# Mutating a minibinder against an archease domain protein

A phenylalanine on a loop offers a broad aromatic surface at this site on the target, an archease domain-containing protein from Cystobacterineae. The site also includes a small hydrophobic patch, a lysine on a strand and an acid-rich helix. A 78-residue minibinder meets them with two helices and the connecting loop. All structures and outcomes here come from computational prediction and assessment of the interface, not from measurement.

Target sequence: MESGTHQFEPHVSEVQLRISGTGLPELFEEAGYALAELMLGEAPLPQPSPASAVEHVALVAADTEALLVDWLNELIARSDLAKRVYTDLVVDELQERSLRAHIRGVSPPVLKTAVKAATFHGLELHEHDDGFTATVVLDV

Starting binder: MTREERLEWERSFLDALESNLEYVAERMEKKGIEPPEDPNESFIAAAFQAYVGRAVEEAGNPEDKERFRRLMERIRAL

Predicted starting complex, target first:
């Protein structure tokens, strides 16, 4: 038997997202789109069909930075549970410590990147005269 | 995904859940932030908690299940 053998070993890999938006809702939406792009390995993102189920998200967090991490982790968790990538994201309400949104996704056959979690390591969120920027590290 | 890859994947979720818990607990203590008024809400995303729990249960590793149980006790104590 000339078949080979192989072993997968533990590996920690990180991707840093740098996101900007004209306001916080747009920044949160853009972060979610960046996540989807990473998962699918393509842009522009595929549009969900009009018949796709709408899912609703409601989150509270200790502060806006934590809310951003929770937003991404919610999308990650839902993506894995539903085998869907969310490519249409609308933030309906966003306050310092709370978010409401509705989301739709597509069911891809294969993911380019399996994203494990968004983390607080190196997390930054900055307001500028012309919008907001954030840095979030993803564990992939 | 192989079985070994799945176990590593699930332990990564436990690490992330613990890191989130520690960050939230520290911010609540330092800044005097009270838990959410709605008892059905959590500063740790509920879908993420449930997803981690399900993944750990499906893997069937007793050490990971016990680790998850202890993390959930800490989250409920916030």
């Amino acid at each position: 038997m000339e078949s080979g053998t192989h072993q997968f070993e533990p590996h920690v890999s990180e991707v840093q997202l740098r996101i900007s938006g004209t306001g916080l809702p747009e920044l949160f939406e853009e972060a979610g789109y960046a996540l989807a792009e990473l998962m699918l390995g393509e842009a522009p993102l595929p549009q969900p069909s009009p018949a796709s189920a709408v899912e609703h998200v409601a989150l509270v967090a200790a502060d806006t930075e934590a809310l951003l991490v929770d937003w991404l982790n919610e999308l990650i968790a839902r993506s894995d549970l539903a085998k869907r990538v969310y490519t249409d994201l609308v933030v309906d309400e966003l306050q310092e410590r709370s978010l409401r949104a509705h989301i739709r996704g597509v069911s891809p056959p294969v993911l380019k990147t399996a994203v494990k979690a968004a983390t607080f390591h190196g997390l930054e969120l900055h307001e500028h005269d012309d919008g907001f920027t954030a840095t979030v590290v993803l564990d992939v | 995904m192989t079985r070994e890859e799945r176990l590593e994947w699930e332990r990564s979720f436990l690490d992330a859940l613990e890191s989130n818990l520690e960050y939230v607990a520290e911010r609540m203590e330092k800044k005097g932030i009270e838990p959410p008024e709605d008892p059905n809400e959590s500063f740790i995303a509920a879908a993420f908690q449930a997803y981690v729990g399900r993944a750990v249960e499906e893997a069937g590793n007793p050490e990971d299940k016990e680790r998850f149980r202890r993390l959930m006790e800490r989250i409920r104590a916030l």

Every mutation is in the binder. Each variant is compared with the parent sequence, the best design up to that point.

## Arg27 to Lys, Pro36 to Gln, Phe48 to Asn

Arg27, on the first helix, forms a salt bridge with target Asp63. Loop residue Pro36 grazes target Val60, and Phe48, on the second helix, rests against target Asn73. Predicted binding is sharply reduced, so the starting design stays. The variant cannot be placed reliably on the target, leaving the cause open.

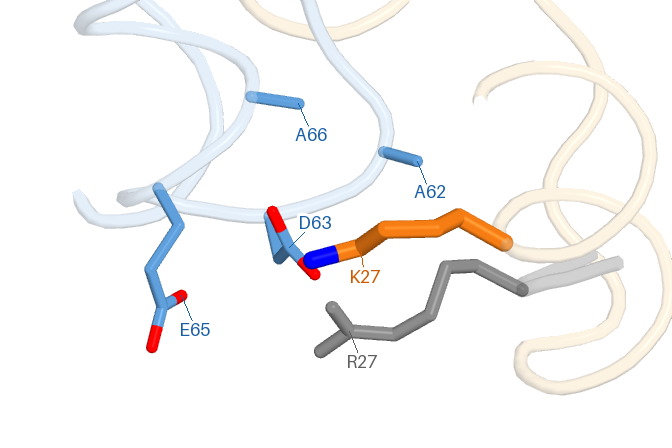
Arg27 to Lys, overlaid on the parent's pose near target Asp63 and Glu65, with the old side chain gray, the new one orange and target residues blue. Only one of the repeated predictions is pictured each time, with dashes for its possible hydrogen bonds; a bond that most other predictions lack is treated as absent in the text.

## Ser19 to Gln, Ala45 to Ser

Ser19, on the first helix, has no consistent partner, while loop residue Ala45 lies against target Asp70. Predicted affinity increases greatly, and this becomes the parent sequence. Gln19 brushes target Thr119 and Phe120, and Ser45 hydrogen-bonds to target Glu74. A small hydroxyl plausibly suits this acidic surface, though either mutation could contribute.

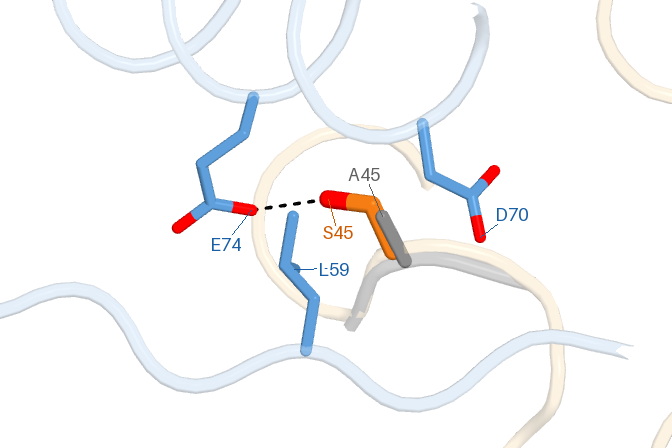
Ala45 to Ser, with target Asp70 and Glu74.

## Ser12 to Trp, Ala47 to Tyr, Arg54 to Leu

Ser12, on the first helix, hydrogen-bonds to target Lys116. On the second, Ala47 skims the acidic helix and Arg54 leans on target Leu81. The variant falls far behind in the prediction and is dropped. Tyr47 packs broadly against that helix, but Trp12 lacks the hydrogen bond and Leu54 hardly reaches Leu81. Binder Phe48 also loses target Ala117, suggesting that added bulk disturbs the fit.

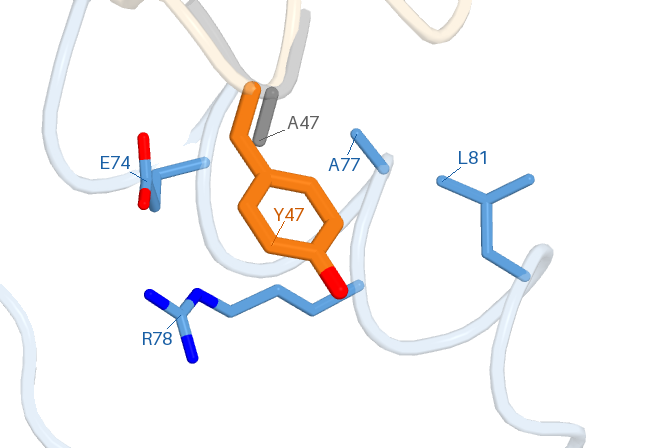
Ala47 to Tyr, with target Glu74, Ala77, Arg78 and Leu81.

## Tyr23 to Ile, Arg27 to Phe

Tyr23, on the first helix, contacts target Ala66 and Phe120, and Arg27 pairs with target Asp63. Predicted affinity decreases steeply, and the parent sequence stands. No dependable binding arrangement emerges, so blaming the lost ring or the lost charge is conjecture.

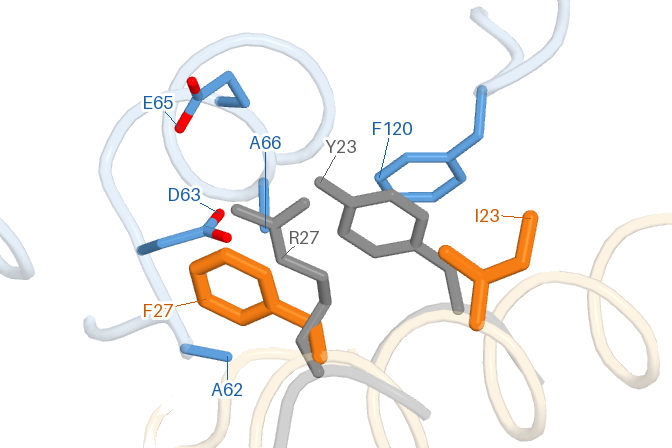
Tyr23 to Ile and Arg27 to Phe, overlaid on the parent's pose near target Asp63, Ala66 and Phe120.

## Phe13 to His, Ala46 to Leu, Arg54 to Lys

Phe13, on the first helix, sits against target Lys116. Ala46, on the second, has no stable contact, and Arg54 touches target Leu81. Predicted binding is improved, and all three mutations carry forward. His13 stays on Lys116, Leu46 grazes target Glu74, and Lys54 forms a salt bridge with target Asp80. That pairing may help despite the nearby positive charge of target Lys83, but its effect is not isolated.

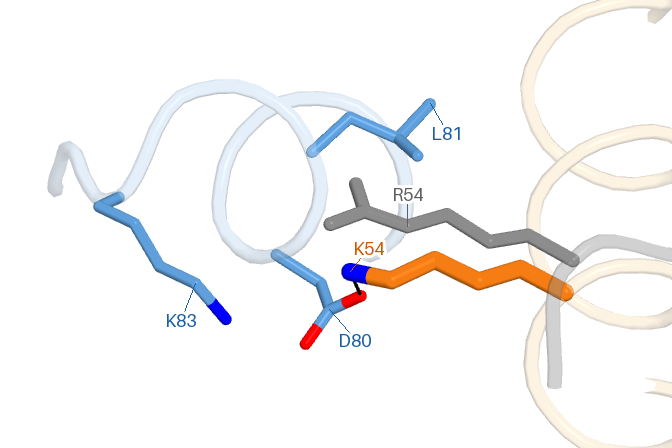
Arg54 to Lys, with target Asp80, Leu81 and Lys83.

## His13 to Leu, Tyr51 to Ser

His13 touches target Lys116. Tyr51, on the second helix, hydrogen-bonds to that lysine's backbone and covers target Ile76, Ala77 and Asp80. This variant comes out ahead in the prediction and becomes the parent sequence. Ser51 retains only Ala77, while Leu13 lies against Lys116, whose long hydrocarbon stem can suit a leucine. Binder Trp9, Ser12 and Ser45 gain packing, so the binder may settle better overall.

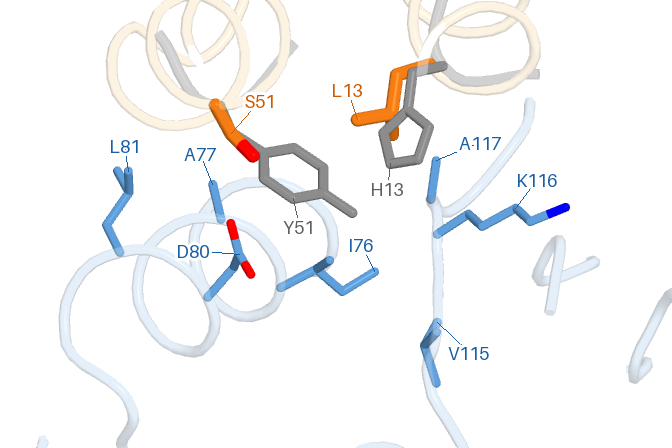
Tyr51 to Ser and His13 to Leu, with target Ala77, Asp80 and Lys116.

## Gln19 to Glu, Lys54 to Glu

Gln19 now rests on target Phe120 and hydrogen-bonds to its backbone, while Lys54 pairs with target Asp80. Predicted binding is essentially unchanged, and neither mutation is adopted. Glu19 still meets Phe120, and Glu54 lies against target Leu81. The lost hydrogen bond and salt bridge appear dispensable here.

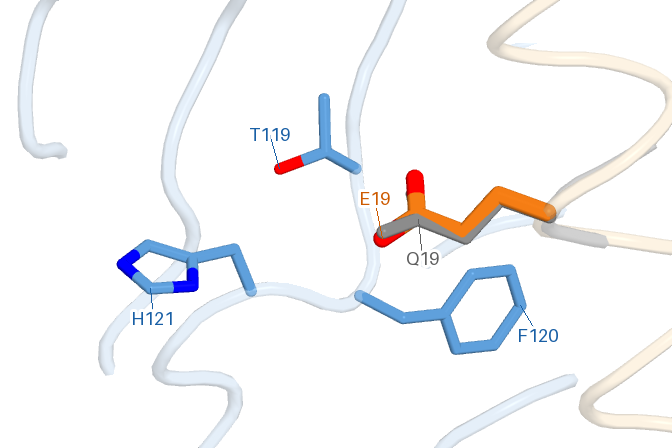
Gln19 to Glu, with target Thr119, Phe120 and His121.

## Phe43 to Asn, Ile44 to Tyr

In the binder's loop, Phe43 covers target Val60, Ala61 and Ala62, and Ile44 just reaches target Asp70. A large decrease in predicted affinity rules the variant out. Asn43 hydrogen-bonds to target Arg97, and Tyr44 makes only glancing contacts. A small amide is probably a poor substitute for a ring on this hydrophobic patch, though the tyrosine may also hurt.

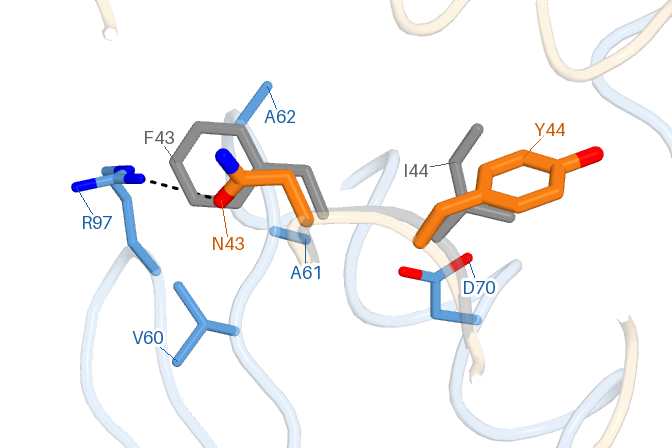
Phe43 to Asn and Ile44 to Tyr, with target Val60, Ala62, Asp70 and Arg97.

## Ile33 to Trp, Phe48 to Asn

Loop residue Ile33 touches target Ala62 and Arg97, and Phe48 spans target Asn73 and Ala117. Predicted binding is greatly reduced, so the parent sequence remains. Trp33 adds contact with target Asp63, but Asn48 scarcely meets the target, and polar contacts from binder Gln19, Asn20 and Lys54 disappear. Losing the phenyl ring, crowding the loop, or both may unseat the binder.

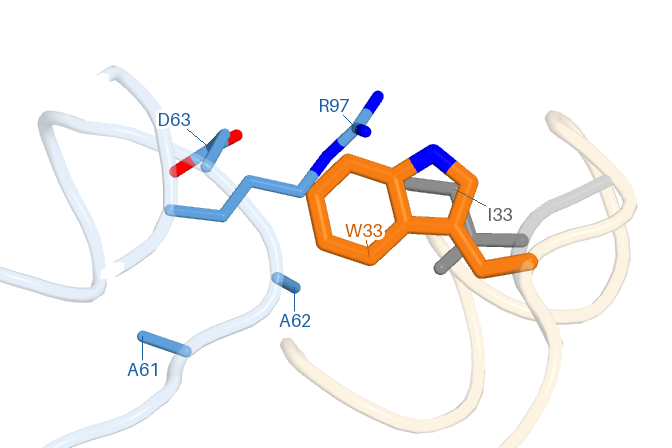
Ile33 to Trp, with target Ala62, Asp63 and Arg97.

## Asn20 to Leu, Lys54 to Asn

Asn20, on the first helix, hydrogen-bonds to target Asp70 and touches target Phe120, while Lys54 bridges to target Asp80. The variant comes out behind in the prediction and is set aside. Leu20 keeps only the Phe120 contact, and Asn54 brushes target Leu81. A nonpolar leucine beside Asp70 may be costly, but the two effects cannot be separated.

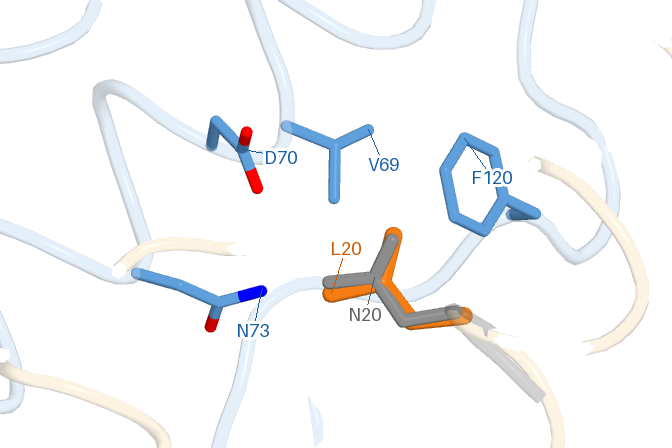
Asn20 to Leu, with target Asp70, Asn73 and Phe120.

## Thr2 to Ser, Trp9 to Arg, Asn20 to Gln

Thr2, near the N-terminus, has no lasting contact. Trp9, on the first helix, lies over target Ala114 and Lys116, and Asn20 meets target Asp70 and Phe120. Predicted affinity holds about level, and the parent sequence is kept. Ser2 stays free, Gln20 preserves the asparagine's contacts, and Arg9 forms a salt bridge with target Asp80, perhaps offsetting the lost ring.

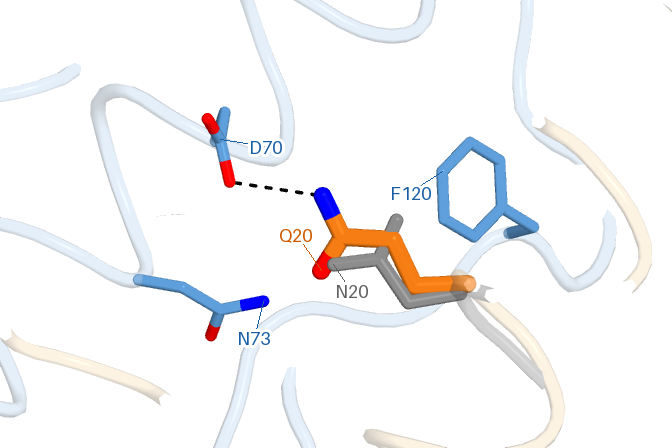
Asn20 to Gln, with target Asp70, Asn73 and Phe120.

## Arg27 to Tyr, Ala47 to Tyr

Arg27 pairs with target Asp63, and Ala47 lightly contacts the acidic helix. Predicted affinity decreases, and both mutations are discarded. Tyr27 rests on target Ala62 and Asp63 without a salt bridge, and Tyr47 on target Glu74, Arg78 and Leu81. Binder Ile33 and Ser45 lose packing, so the rings may displace their neighbors.

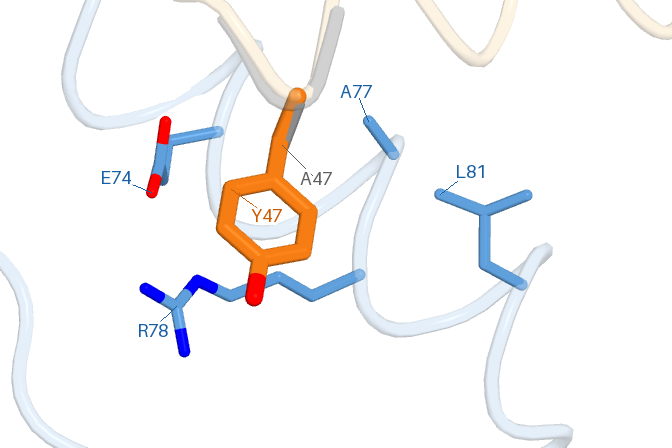
Ala47 to Tyr, with target Glu74, Arg78 and Leu81.

## Ser12 to Asn, Arg27 to Ala, Glu34 to Asp

Ser12 touches target Lys116, Arg27 bridges to target Asp63, and loop residue Glu34 has no regular partner. With predicted binding about unchanged, the parent sequence stays. Asn12 keeps the lysine contact, Asp34 remains free, and Ala27 hardly reaches the target. Binder Lys31 takes over the Asp63 salt bridge, which may explain why the arginine can be spared.

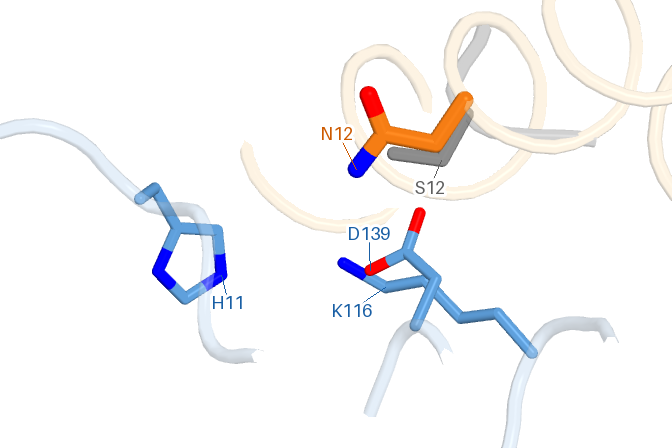
Ser12 to Asn, with target His11, Lys116 and Asp139.

## Glu8 to Asn, Glu41 to Gly, Phe48 to Leu

Glu8, on the first helix, forms a salt bridge with target Lys116. Loop residue Glu41 touches target Val60, and Phe48 covers target Asn73 and Ala117. The prediction puts this variant far behind, and it is dropped. Asn8 and Leu48 make only faint contacts, and Gly41 has no stable one. The result fits a need for the ring at position 48, although the lost glutamates could also matter.

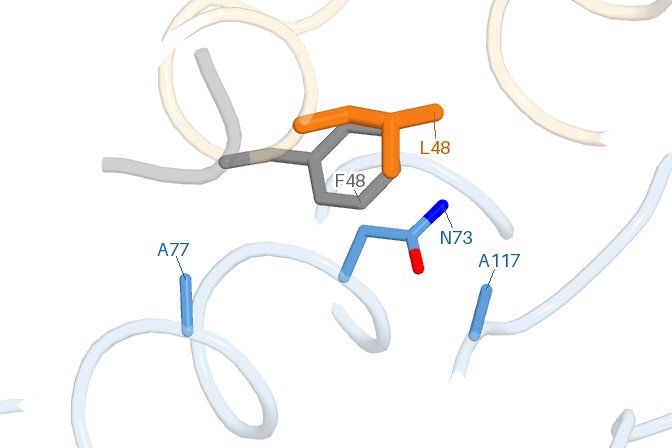
Phe48 to Leu, with target Asn73, Ala77 and Ala117.

## Gln19 to Glu, Ile44 to Phe, Lys54 to Glu

Gln19 bonds to the backbone of target Phe120, Ile44 grazes target Asp70, and Lys54 pairs with target Asp80. Predicted binding is reduced, and nothing carries forward. Glu19 stays on Phe120, Phe44 finds no steady partner, and Glu54 sits near the like-charged Asp80. Because the two glutamates were tolerated together earlier, Phe44 is the likely cause, perhaps by shifting the loop.

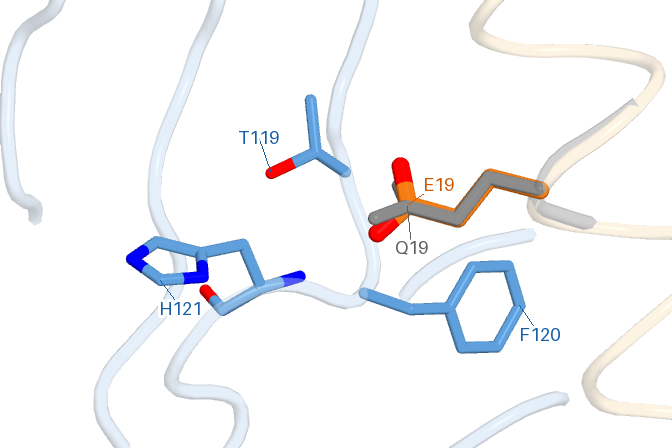
Gln19 to Glu, with target Thr119, Phe120 and His121.

## Gln19 to Asp, Asn20 to Ala, Ile33 to Leu

Gln19 and Asn20 hydrogen-bond to target Phe120 and Asp70, respectively, and Ile33 touches target Ala62 and Arg97. Predicted affinity hardly moves, so the parent sequence is retained. Asp19 skims target Phe120 and His121, Ala20 rests on Phe120, and Leu33 keeps Ala62. Neither hydrogen bond appears essential.

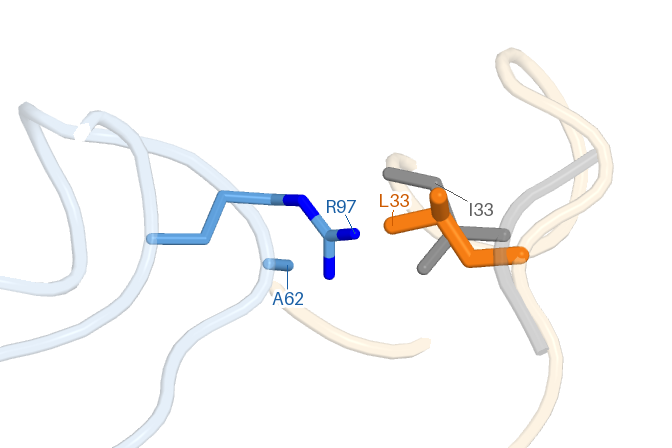
Ile33 to Leu, with target Ala62 and Arg97.

## The resulting design

The best design is the variant that introduces Leu13 and Ser51, which also inherits Gln19, Ser45, Leu46 and Lys54. Its predicted binding is greatly improved over the start, and its interface is modelled with confidence.

Final binder: MTREERLEWERSLLDALEQNLEYVAERMEKKGIEPPEDPNESFISLAFQASVGKAVEEAGNPEDKERFRRLMERIRAL

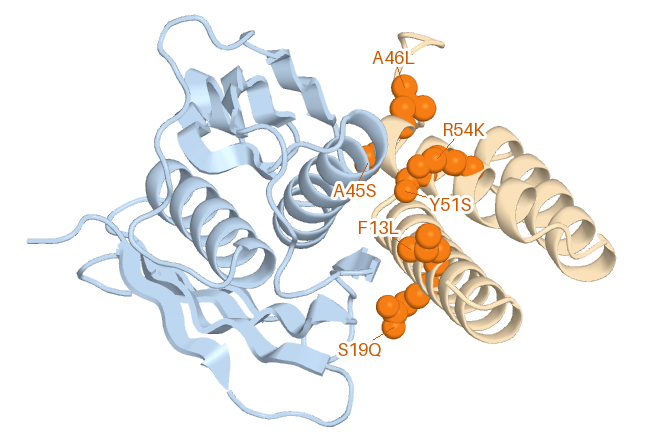
The final complex, with the target pale blue, the binder pale orange and side chains that differ from the start as orange spheres.

## What this target wants from a binder

The predictions favor aromatic side chains at three binder positions: Tyr23 against target Ala66 and Phe120, Phe43 over target Val60 to Ala62, and Phe48 against target Asn73 and Ala117. Every variant replacing one fares far worse, although each also carries other mutations.

Along the target's acidic helix, they favor small side chains, with binder Ser45 bonding to Glu74 and binder Ser51 beside Ala77. Target Lys116 is well accommodated by binder Leu13 for packing and Glu8 for charge. A positive partner for target Asp63 seems useful, whether from binder position 27 or 31. Positions 19, 20 and 54 are more permissive, and their polar contacts can be lost without a clear predicted cost.

The predictions discourage new aromatic bulk at binder positions 12, 27, 33, 44 and 47, though only position 44 has a comparison that separates its effect. Extra local contact from a large ring often comes with lost contacts elsewhere, so the favored binder keeps its existing rings seated and avoids crowding them.